# Fitting a helical minibinder to Cas4

An exposed β-strand is an awkward partner for a helix. Its backbone offers hydrogen bonds that a helix, having largely satisfied its own backbone, must answer with side chains. On bacterial Cas4, a CRISPR-associated exonuclease, such a site also mixed aromatic and aliphatic surface with charged flanks, so a binder had to cover the nonpolar parts without stranding the polar ones.

Target sequence: MAEFMTMNHIPLDQYDLIDIPDLPHDPPFMLRVTDLKQYLYCPRILYYQTLLPKVRPTTFKMEEGQRQHERIIKNEQRRTLRLYGLPNGERFFNVPLYAPALHLSGEVDMVIQTETELIPVDYKNSKRVNPNHRLQLMAYGYMLAHADPKSDLTVKRGFIYLIPTRKAVEVKFTPSLQKRLENTIQLMYNMVQKQQMPPPTNQIAKCVDCEFRRFCNDVL

Starting 65-residue binder: DEEEEEEEKKLYKEILEKLKEEYEEVEELYKENKDSENAEYLKFLVENYKKLIGFIERIFNRRFK

Structure prediction before any mutation:
């Protein structure tokens, strides 16, 4: 695939990933990786979510998502690192990440620390990896690399673990994937800041169950 | 630059404070439920929070010390 051919580029930490030229230095708000996910699904969903007041109680993941996370962690404890092609490593779960230069925050499902690498792992309830999964994982890799730029540990790849197939798929962090992330974050930030409604998703079937459907008069 | 670095330092302090609060909550749950079927999972969470706090503190000390 075309993306596979570009994945053999230079490791992420060999490029300066910090400077996105058109983002403000002191932004009025912070985006989350979940906002990136919403944007990639349909840009208008994120647009409406940021402009309409919502009360969303913050719950510890122990309440609603606890059963899913318990199963994932229990299964991961039983796995050897051979699934990731690693002889050894320390695993950290639910790792909070923060990259002010991207105006981005998030929480990655797992980070594997080896002697030379920090490797983000994202669990997906999907049979295959798609471009949006790769971009989300790139966001975690970018945030992880910028969390400790003086570290001797390299952030150059991550894994998508496909829950239904029990397979880990490697994603190499290439300069082109980083550039796509930076461009996407810039578009997201500008959309929210300028309050300019973006075009909707091209996948009209998604609109059938969309809670914001009545605000999209140009999609019927 | 110097203002931007101070904002990052504050944010990492907030992350550490939140992790320590969550750690205390999970540790209390573990103590209250040592004999339950969830005890092994709660013990894992306690250990994971200790590792996370150490991980973030190492970043903090290396960047802002």
């Amino acid at each position: 695939m075309a993306e596979f051919m570009t994945m053999n580029h230079i490791p992420l930490d060999q490029y300066d990933l910090i400077d996105i030229p058109d983002l403000p230095h002191d932004p009025p708000f912070m985006l989350r990786v979940t906002d990136l996910k919403q944007y990639l699904y349909c840009p208008r969903i994120l647009y409406y979510q940021t402009l309409l007041p919502k009360v969303r109680p913050t719950t510890f993941k122990m309440e609603e998502g606890q059963r899913q996370h318990e199963r994932i962690i229990k299964n991961e404890q039983r796995r050897t690192l051979r699934l990731y092609g690693l002889p050894n490593g320390e695993r950290f779960f639910n790792v909070p990440l923060y990259a002010p230069a991207l105006h981005l925050s998030g929480e990655v499902d797992m980070v594997i620390q080896t002697e030379t690498e920090l490797i983000p792992v994202d669990y997906k309830n999907s049979k295959r990896v798609n471009p949006n999964h790769r971009l989300q994982l790139m966001a975690y890799g970018y945030m992880l690399a910028h969390a400790d730029p003086k570290s001797d540990l390299t952030v150059k790849r991550g894994f998508i673990y496909l829950i239904p197939t029990r397979k880990a798929v490697e994603v190499k962090f290439t300069p082109s994937l980083q550039k796509r992330l930076e461009n996407t974050i810039q578009l997201m930030y500008n959309m929210v800041q300028k309050q300019q409604m973006p075009p909707p998703t091209n996948q009209i079937a998604k609109c059938v169950d969309c809670e914001f459907r009545r605000f999209c008069n140009d999609v019927l | 630059d110097e203002e931007e670095e101070e904002e990052e330092k504050k944010l990492y302090k907030e992350i550490l404070e939140k992790l320590k609060e969550e750690y205390e909550e999970v540790e209390e749950l573990y103590k209250e439920n040592k004999d339950s079927e969830n005890a092994e999972y709660l013990k894992f969470l306690v250990e994971n929070y200790k590792k996370l706090i150490g991980f973030i503190e190492r970043i903090f000390n290396r960047r802002f010390k």

The binder's first helix lay against target P96, Y98 and P100. Its second ran from the target helix bearing I73 and K74, across F92, F93 and V95, to the loop at D148–K150. Each round tested replacements in the parent, the best design up to that point. All structures and effects here came from computational prediction, and real binding may differ.

## Round 1: Y41→F

Binder Y41, in the second helix, rested against target E70 and K74. Removing its hydroxyl was predicted to weaken binding. Phenylalanine kept both contacts and added I73, while binder I15 reached Y98, but these gains did not compensate. A polar group may suit this charged neighbourhood better than a bare ring.

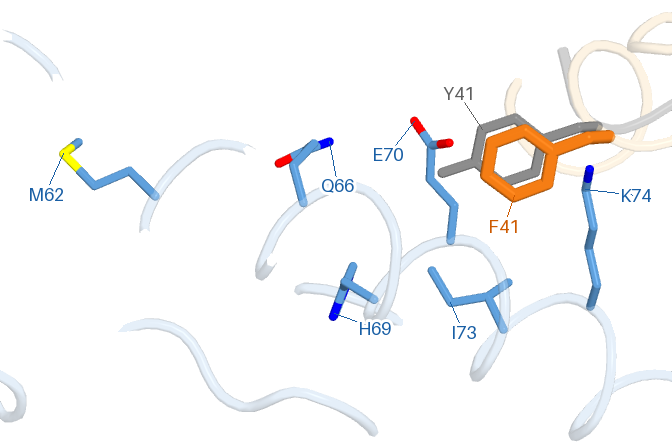
Y41→F beside target E70, I73 and K74, with the old side chain gray, the new one orange and target residues blue. Only one of the repeated predictions is pictured each time, with dashes for its possible hydrogen bonds; some don't hold up in repeat predictions, and the text doesn't count them.

## Round 2: K51→H

Binder K51 lay along target E90 and F92 and hydrogen-bonded to the R91 backbone. Histidine here was predicted to be strongly deleterious, and the variant could not be placed reliably on the target. A shorter, mostly uncharged ring probably could not reproduce lysine's reach to the backbone.

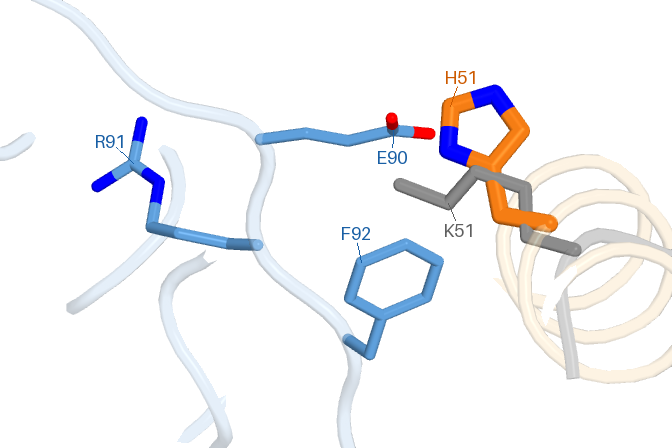
K51→H with target E90, R91 and F92.

## Round 3: N48→Y

One turn away, binder N48 touched target F93 and hydrogen-bonded to its backbone. The tyrosine variant was predicted to bind far more weakly, with no dependable binding mode. Tyrosine likely both forfeited the amide's hydrogen bond and crowded the strand.

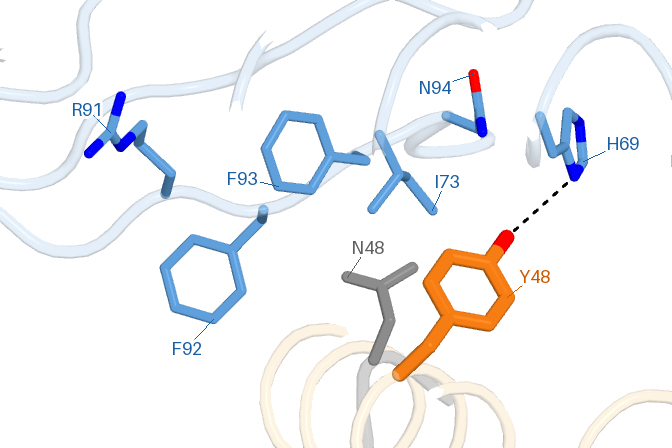
N48→Y near target F92, F93 and N94.

## Round 4: L19→E, F44→H, I59→K and R62→D

Binder L19 grazed target P96, and F44 sat against I73, Q77 and F93. I59 touched A147 and D148, while R62 met K150 and formed a salt bridge with D148. Together the replacements were predicted to be severely deleterious, leaving the complex uncertain. Three nonpolar side chains had turned polar and an acid had been introduced near D148, but no single cause could be assigned.

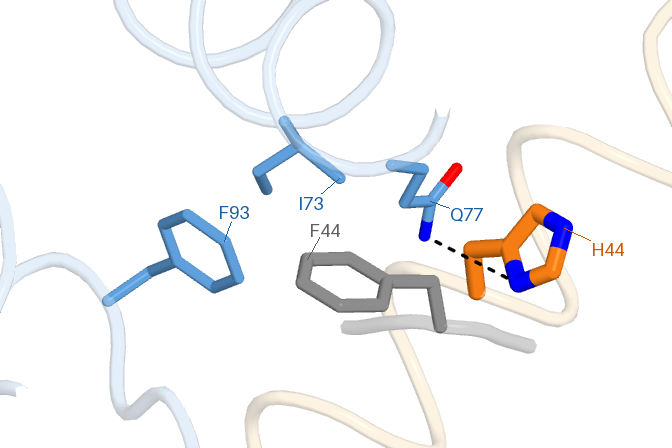
F44→H with target I73, Q77 and F93.

## Round 5: L11→I, E22→W, F44→L and I59→Y

In the first helix, binder L11 leaned on target Y98, and E22 had no lasting target contact. F44 and I59 occupied the patches around F93 and A147, respectively. Much weaker binding was predicted for this combination, and no convincing arrangement emerged. The contact residues remained largely hydrophobic, so altered shape was a plausible, though unproven, cause.

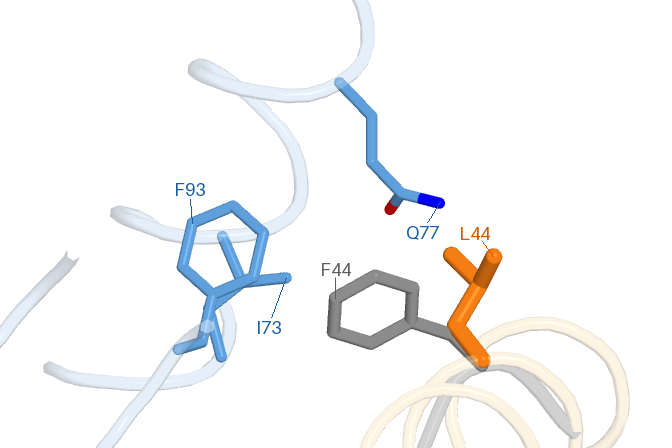
F44→L, overlaid on the parent's pose, with target I73, Q77 and F93.

## Round 6: I59→Y

This round changed only binder I59, the neighbour of target A147 and D148. Tyrosine was predicted to be strongly deleterious, again without a trustworthy placement. The ring may have been too large where the helix passed close to the target. This replacement alone could have accounted for round 5, although that did not clear its three companions.

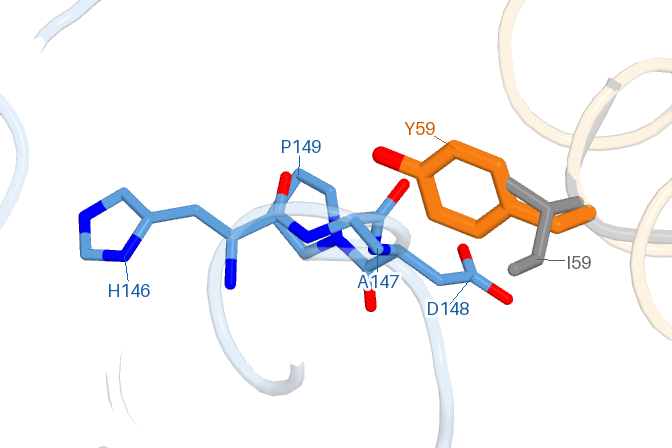
I59→Y, overlaid on the parent's pose, near target H146, A147, D148 and P149.

## Round 7: E8→W

Binder E8, early in the first helix, touched target P100. Replacing it with tryptophan was predicted to be neutral, and the parent was retained. The indole reached Y98 as well as P100, but at this peripheral position the extra contact apparently bought little.

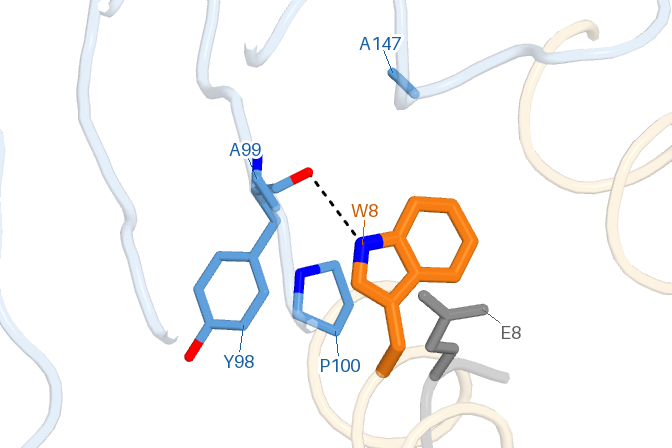
E8→W with target Y98 and P100.

## Round 8: Y12→F, N38→S, F44→Y and I59→L

Binder Y12 brushed target Y98 and A147, and N38 made no persistent contact. F44 lay against I73, Q77 and F93, and I59 against A147 and D148. Conservative as the replacements looked, the variant was predicted to bind far more weakly and had no well-defined position. A hydroxyl or a shifted branch can upset close packing, but the individual effects were unresolved.

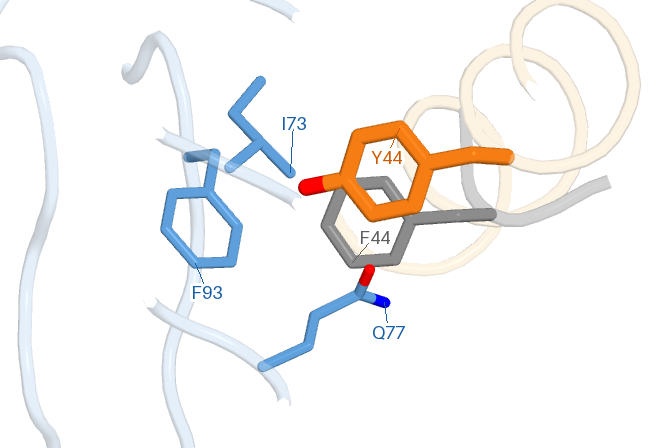
F44→Y with target I73, Q77 and F93.

## Round 9: L19→I, E22→V, N48→S and F55→E

Binder L19 skimmed target P96, E22 lacked a steady partner, and N48 bonded to the F93 backbone. F55 covered a nonpolar patch of F92, V95 and L118. The set was predicted to be highly deleterious, and no credible complex was obtained. A carboxylate on that patch and a shortened hydrogen-bond donor at position 48 were both reasonable suspects.

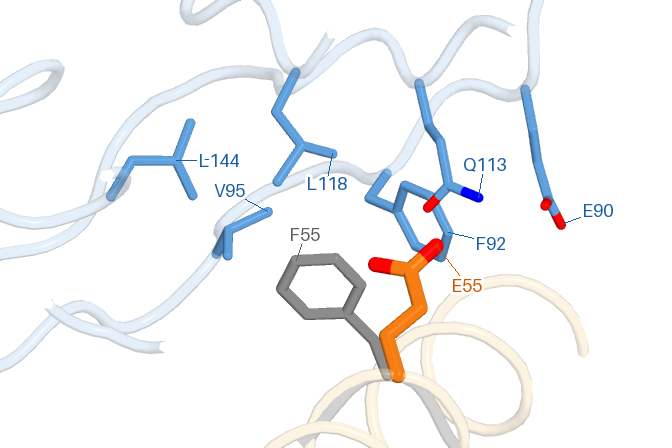
F55→E, overlaid on the parent's pose, near target F92, V95 and L118.

## Round 10: E7→R, I15→M, K18→R and N38→E

Of these binder residues, only I15 contacted the target consistently, at P96. The variant was predicted to bind more tightly and became the parent, carrying all four replacements forward. M15 spanned P96 and Y98, while the other three still had no stable partners. Methionine's flexible reach may have helped, but so may the altered surface charge, and the credit could not be divided.

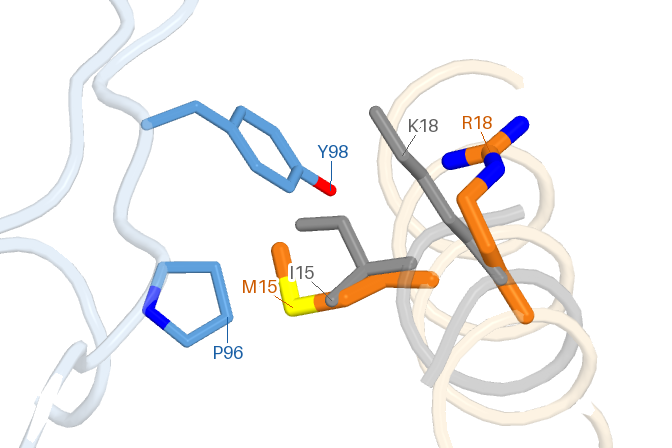
I15→M and K18→R with target P96 and Y98.

## Round 11: L11→V

Binder L11 rested on target Y98, one turn from the new methionine. Shortening it to valine was predicted to be beneficial, and the replacement was kept. V11 touched the same tyrosine, so the contacts did not explain the gain. Perhaps the smaller side chain let the helix settle more comfortably.

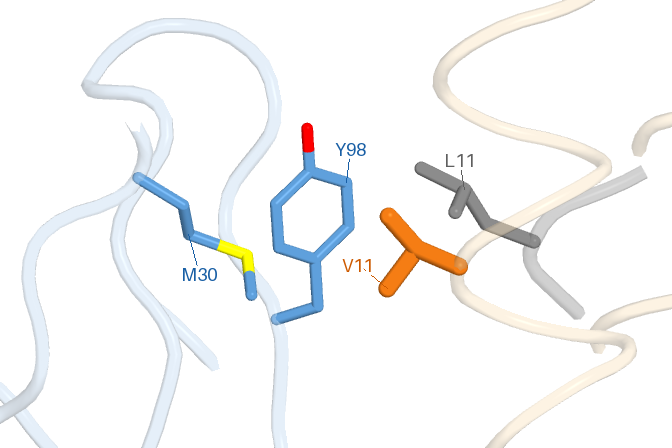
L11→V with target M30 and Y98.

## Round 12: R62→W

Near the end of the second helix, binder R62 lay against target D148 and K150, forming a salt bridge with the former. Weaker binding was predicted with tryptophan. The indole met P149 and K150 but lost D148, and binder R63 lost its contact with P149. Binder E3 also came near the like-charged target D26. The bulky ring probably disturbed the fit at the loop while offering D148 no polar partner.

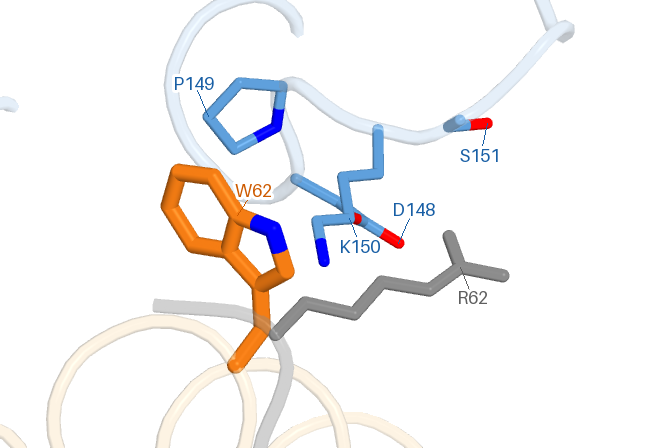
R62→W at the target loop of D148, P149 and K150.

## Round 13: Y41→Q

In this parent, binder Y41 leaned on target K74. Glutamine was predicted to leave binding about unchanged and was not adopted. It only grazed K74, while binder R62 gained a backbone hydrogen bond to K150. Taken with round 1, this suggested that polarity mattered more here than the ring, although the two parents differed.

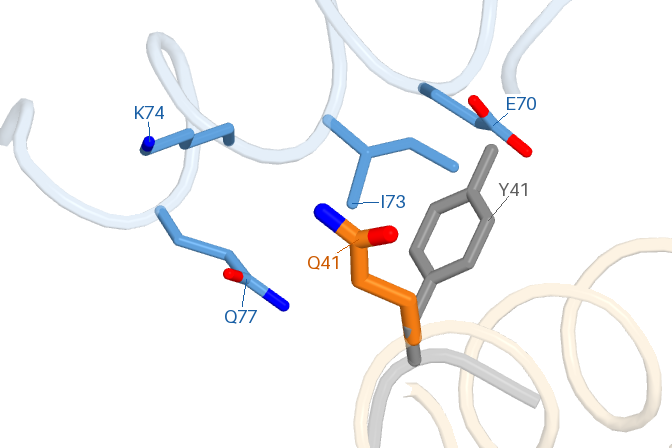
Y41→Q near target E70, I73, K74 and Q77.

## Round 14: L19→D

Binder L19, in the first helix, now sat against target P96. The aspartate variant was predicted to bind much more weakly. It remained on the target, but D19 scarcely reached the proline. A short, charged side chain likely gave up nonpolar cover and may also have destabilized the binder's helix.

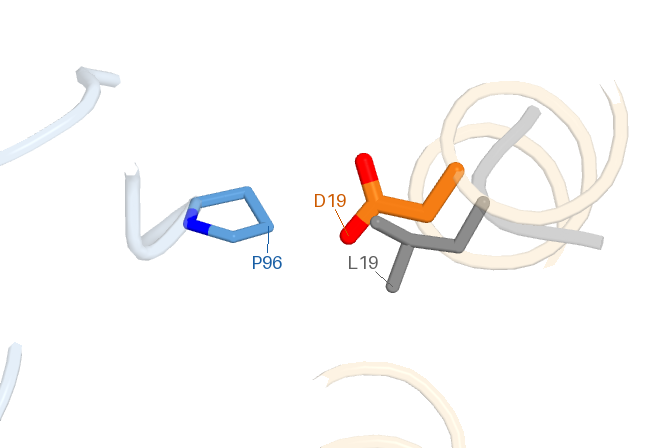
L19→D with target P96.

## Round 15: R62→S

Binder R62 still paired with target D148 and touched K150. Serine was predicted to be beneficial, and this variant became the parent. S62 hydrogen-bonded to D148 and to the K150 backbone while staying in contact with K150. The salt bridge was thus dispensable. Unlike tryptophan, a small hydroxyl could apparently satisfy the loop at close range, and it also removed a positive charge from beside K150.

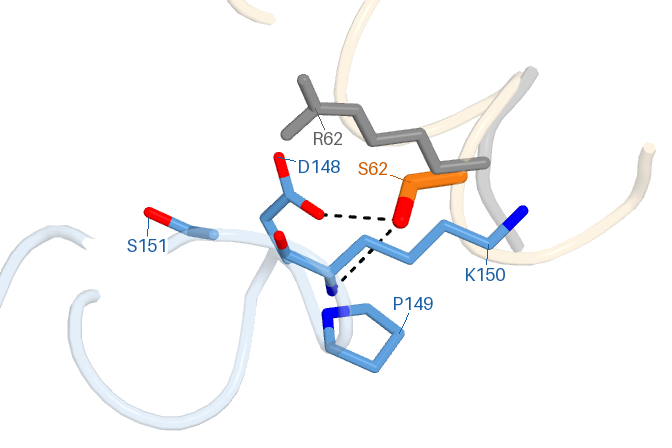
R62→S with target D148, P149 and K150.

## Round 16: R58→K

Binder R58 made only glancing contact with target D148. The prediction for lysine was neutral, so arginine stayed. K58 preserved both the charge and the marginal contact, which probably left the target little to distinguish.

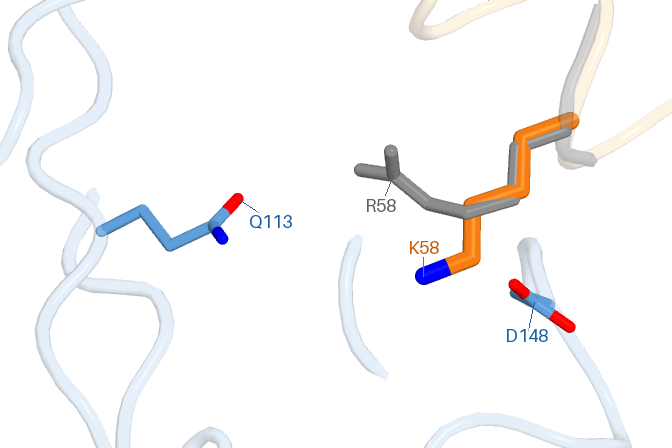
R58→K with target Q113 and D148.

## Round 17: V11→A, F44→W, K51→E and F55→Y

Binder V11 touched target Y98, F44 met I73, Q77 and F93, and F55 lay on V95. K51 contacted F92, bonded to the R91 backbone and now formed a salt bridge with E90. Far weaker binding was predicted, with no reliable placement of the binder. Charge reversal beside E90 was an obvious suspect, but the three accompanying packing changes could also have contributed.

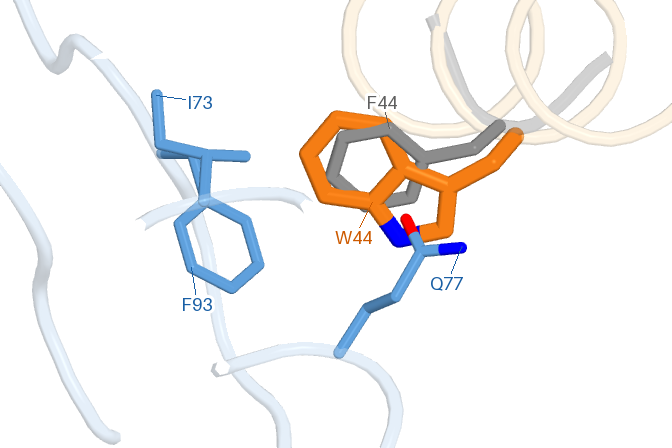
F44→W, overlaid on the parent's pose, with target I73, Q77 and F93.

## Round 18: N61→D

Binder N61, late in the second helix, had no regular target partner. Aspartate was predicted to be neutral and was not carried forward. D61 likewise stayed clear of the target, which probably explained the tolerance. A new contact between binder Y41 and target I73 brought no evident benefit.

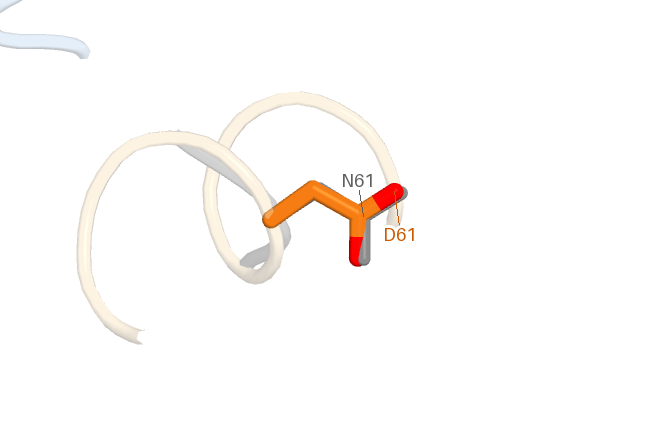
N61→D, with no target residue close enough to be drawn.

## The final design

The best design came from round 15 and combined E7→R, L11→V, I15→M, K18→R, N38→E and R62→S. It was predicted to bind far more tightly than the starting binder, with a confidently modelled interface. In this complex, binder R7 formed a salt bridge with target D26, a contact not established when the arginine was introduced.

Final sequence: DEEEEEREKKVYKEMLERLKEEYEEVEELYKENKDSEEAEYLKFLVENYKKLIGFIERIFNSRFK

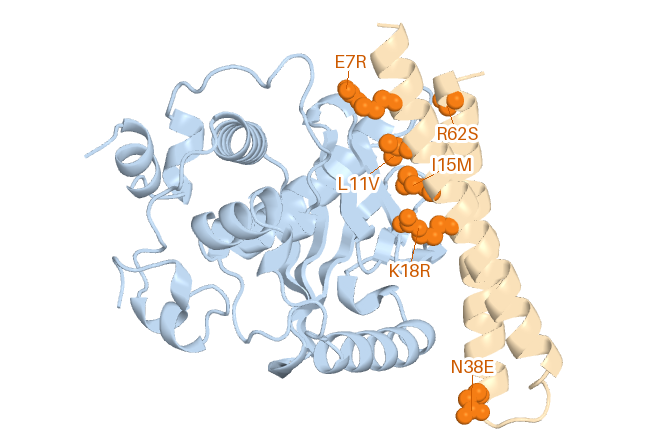
The whole final complex, with the target pale blue, the binder pale orange and side chains that differ from the start as orange spheres.

## What this target wants from a binder

Along the central strand, the predictions favored side chains that answered the target's backbone: a compact amide at binder position 48 for F93, and a long, positive lysine at 51 for R91 and nearby E90. Rings introduced at either position were predicted to be very costly.

Around these, the favored design supplied fitted nonpolar cover. Binder V11, Y12, M15 and L19 lined target P96–Y98, with valine preferred to leucine at 11 and aspartate strongly disfavored at 19. On the second helix, F44 met I73, Q77 and F93, while L52, F55 and I56 covered F92, V95 and P96 between them. I59 fitted against A147, where tyrosine was best avoided. Every variant altering F44 or F55 fared badly, though neither position was changed alone.

At the edges, the predictions favored a polar group at binder position 41 and a small hydrogen-bonding residue at 62, beside R63 and its bonds to the H146 and A147 backbone. Positions 8, 58 and 61 tolerated the replacements tried. Overall, the predictions favored preserving backbone hydrogen bonds and close packing, and avoiding added bulk or misplaced charge where the helices lay against the target.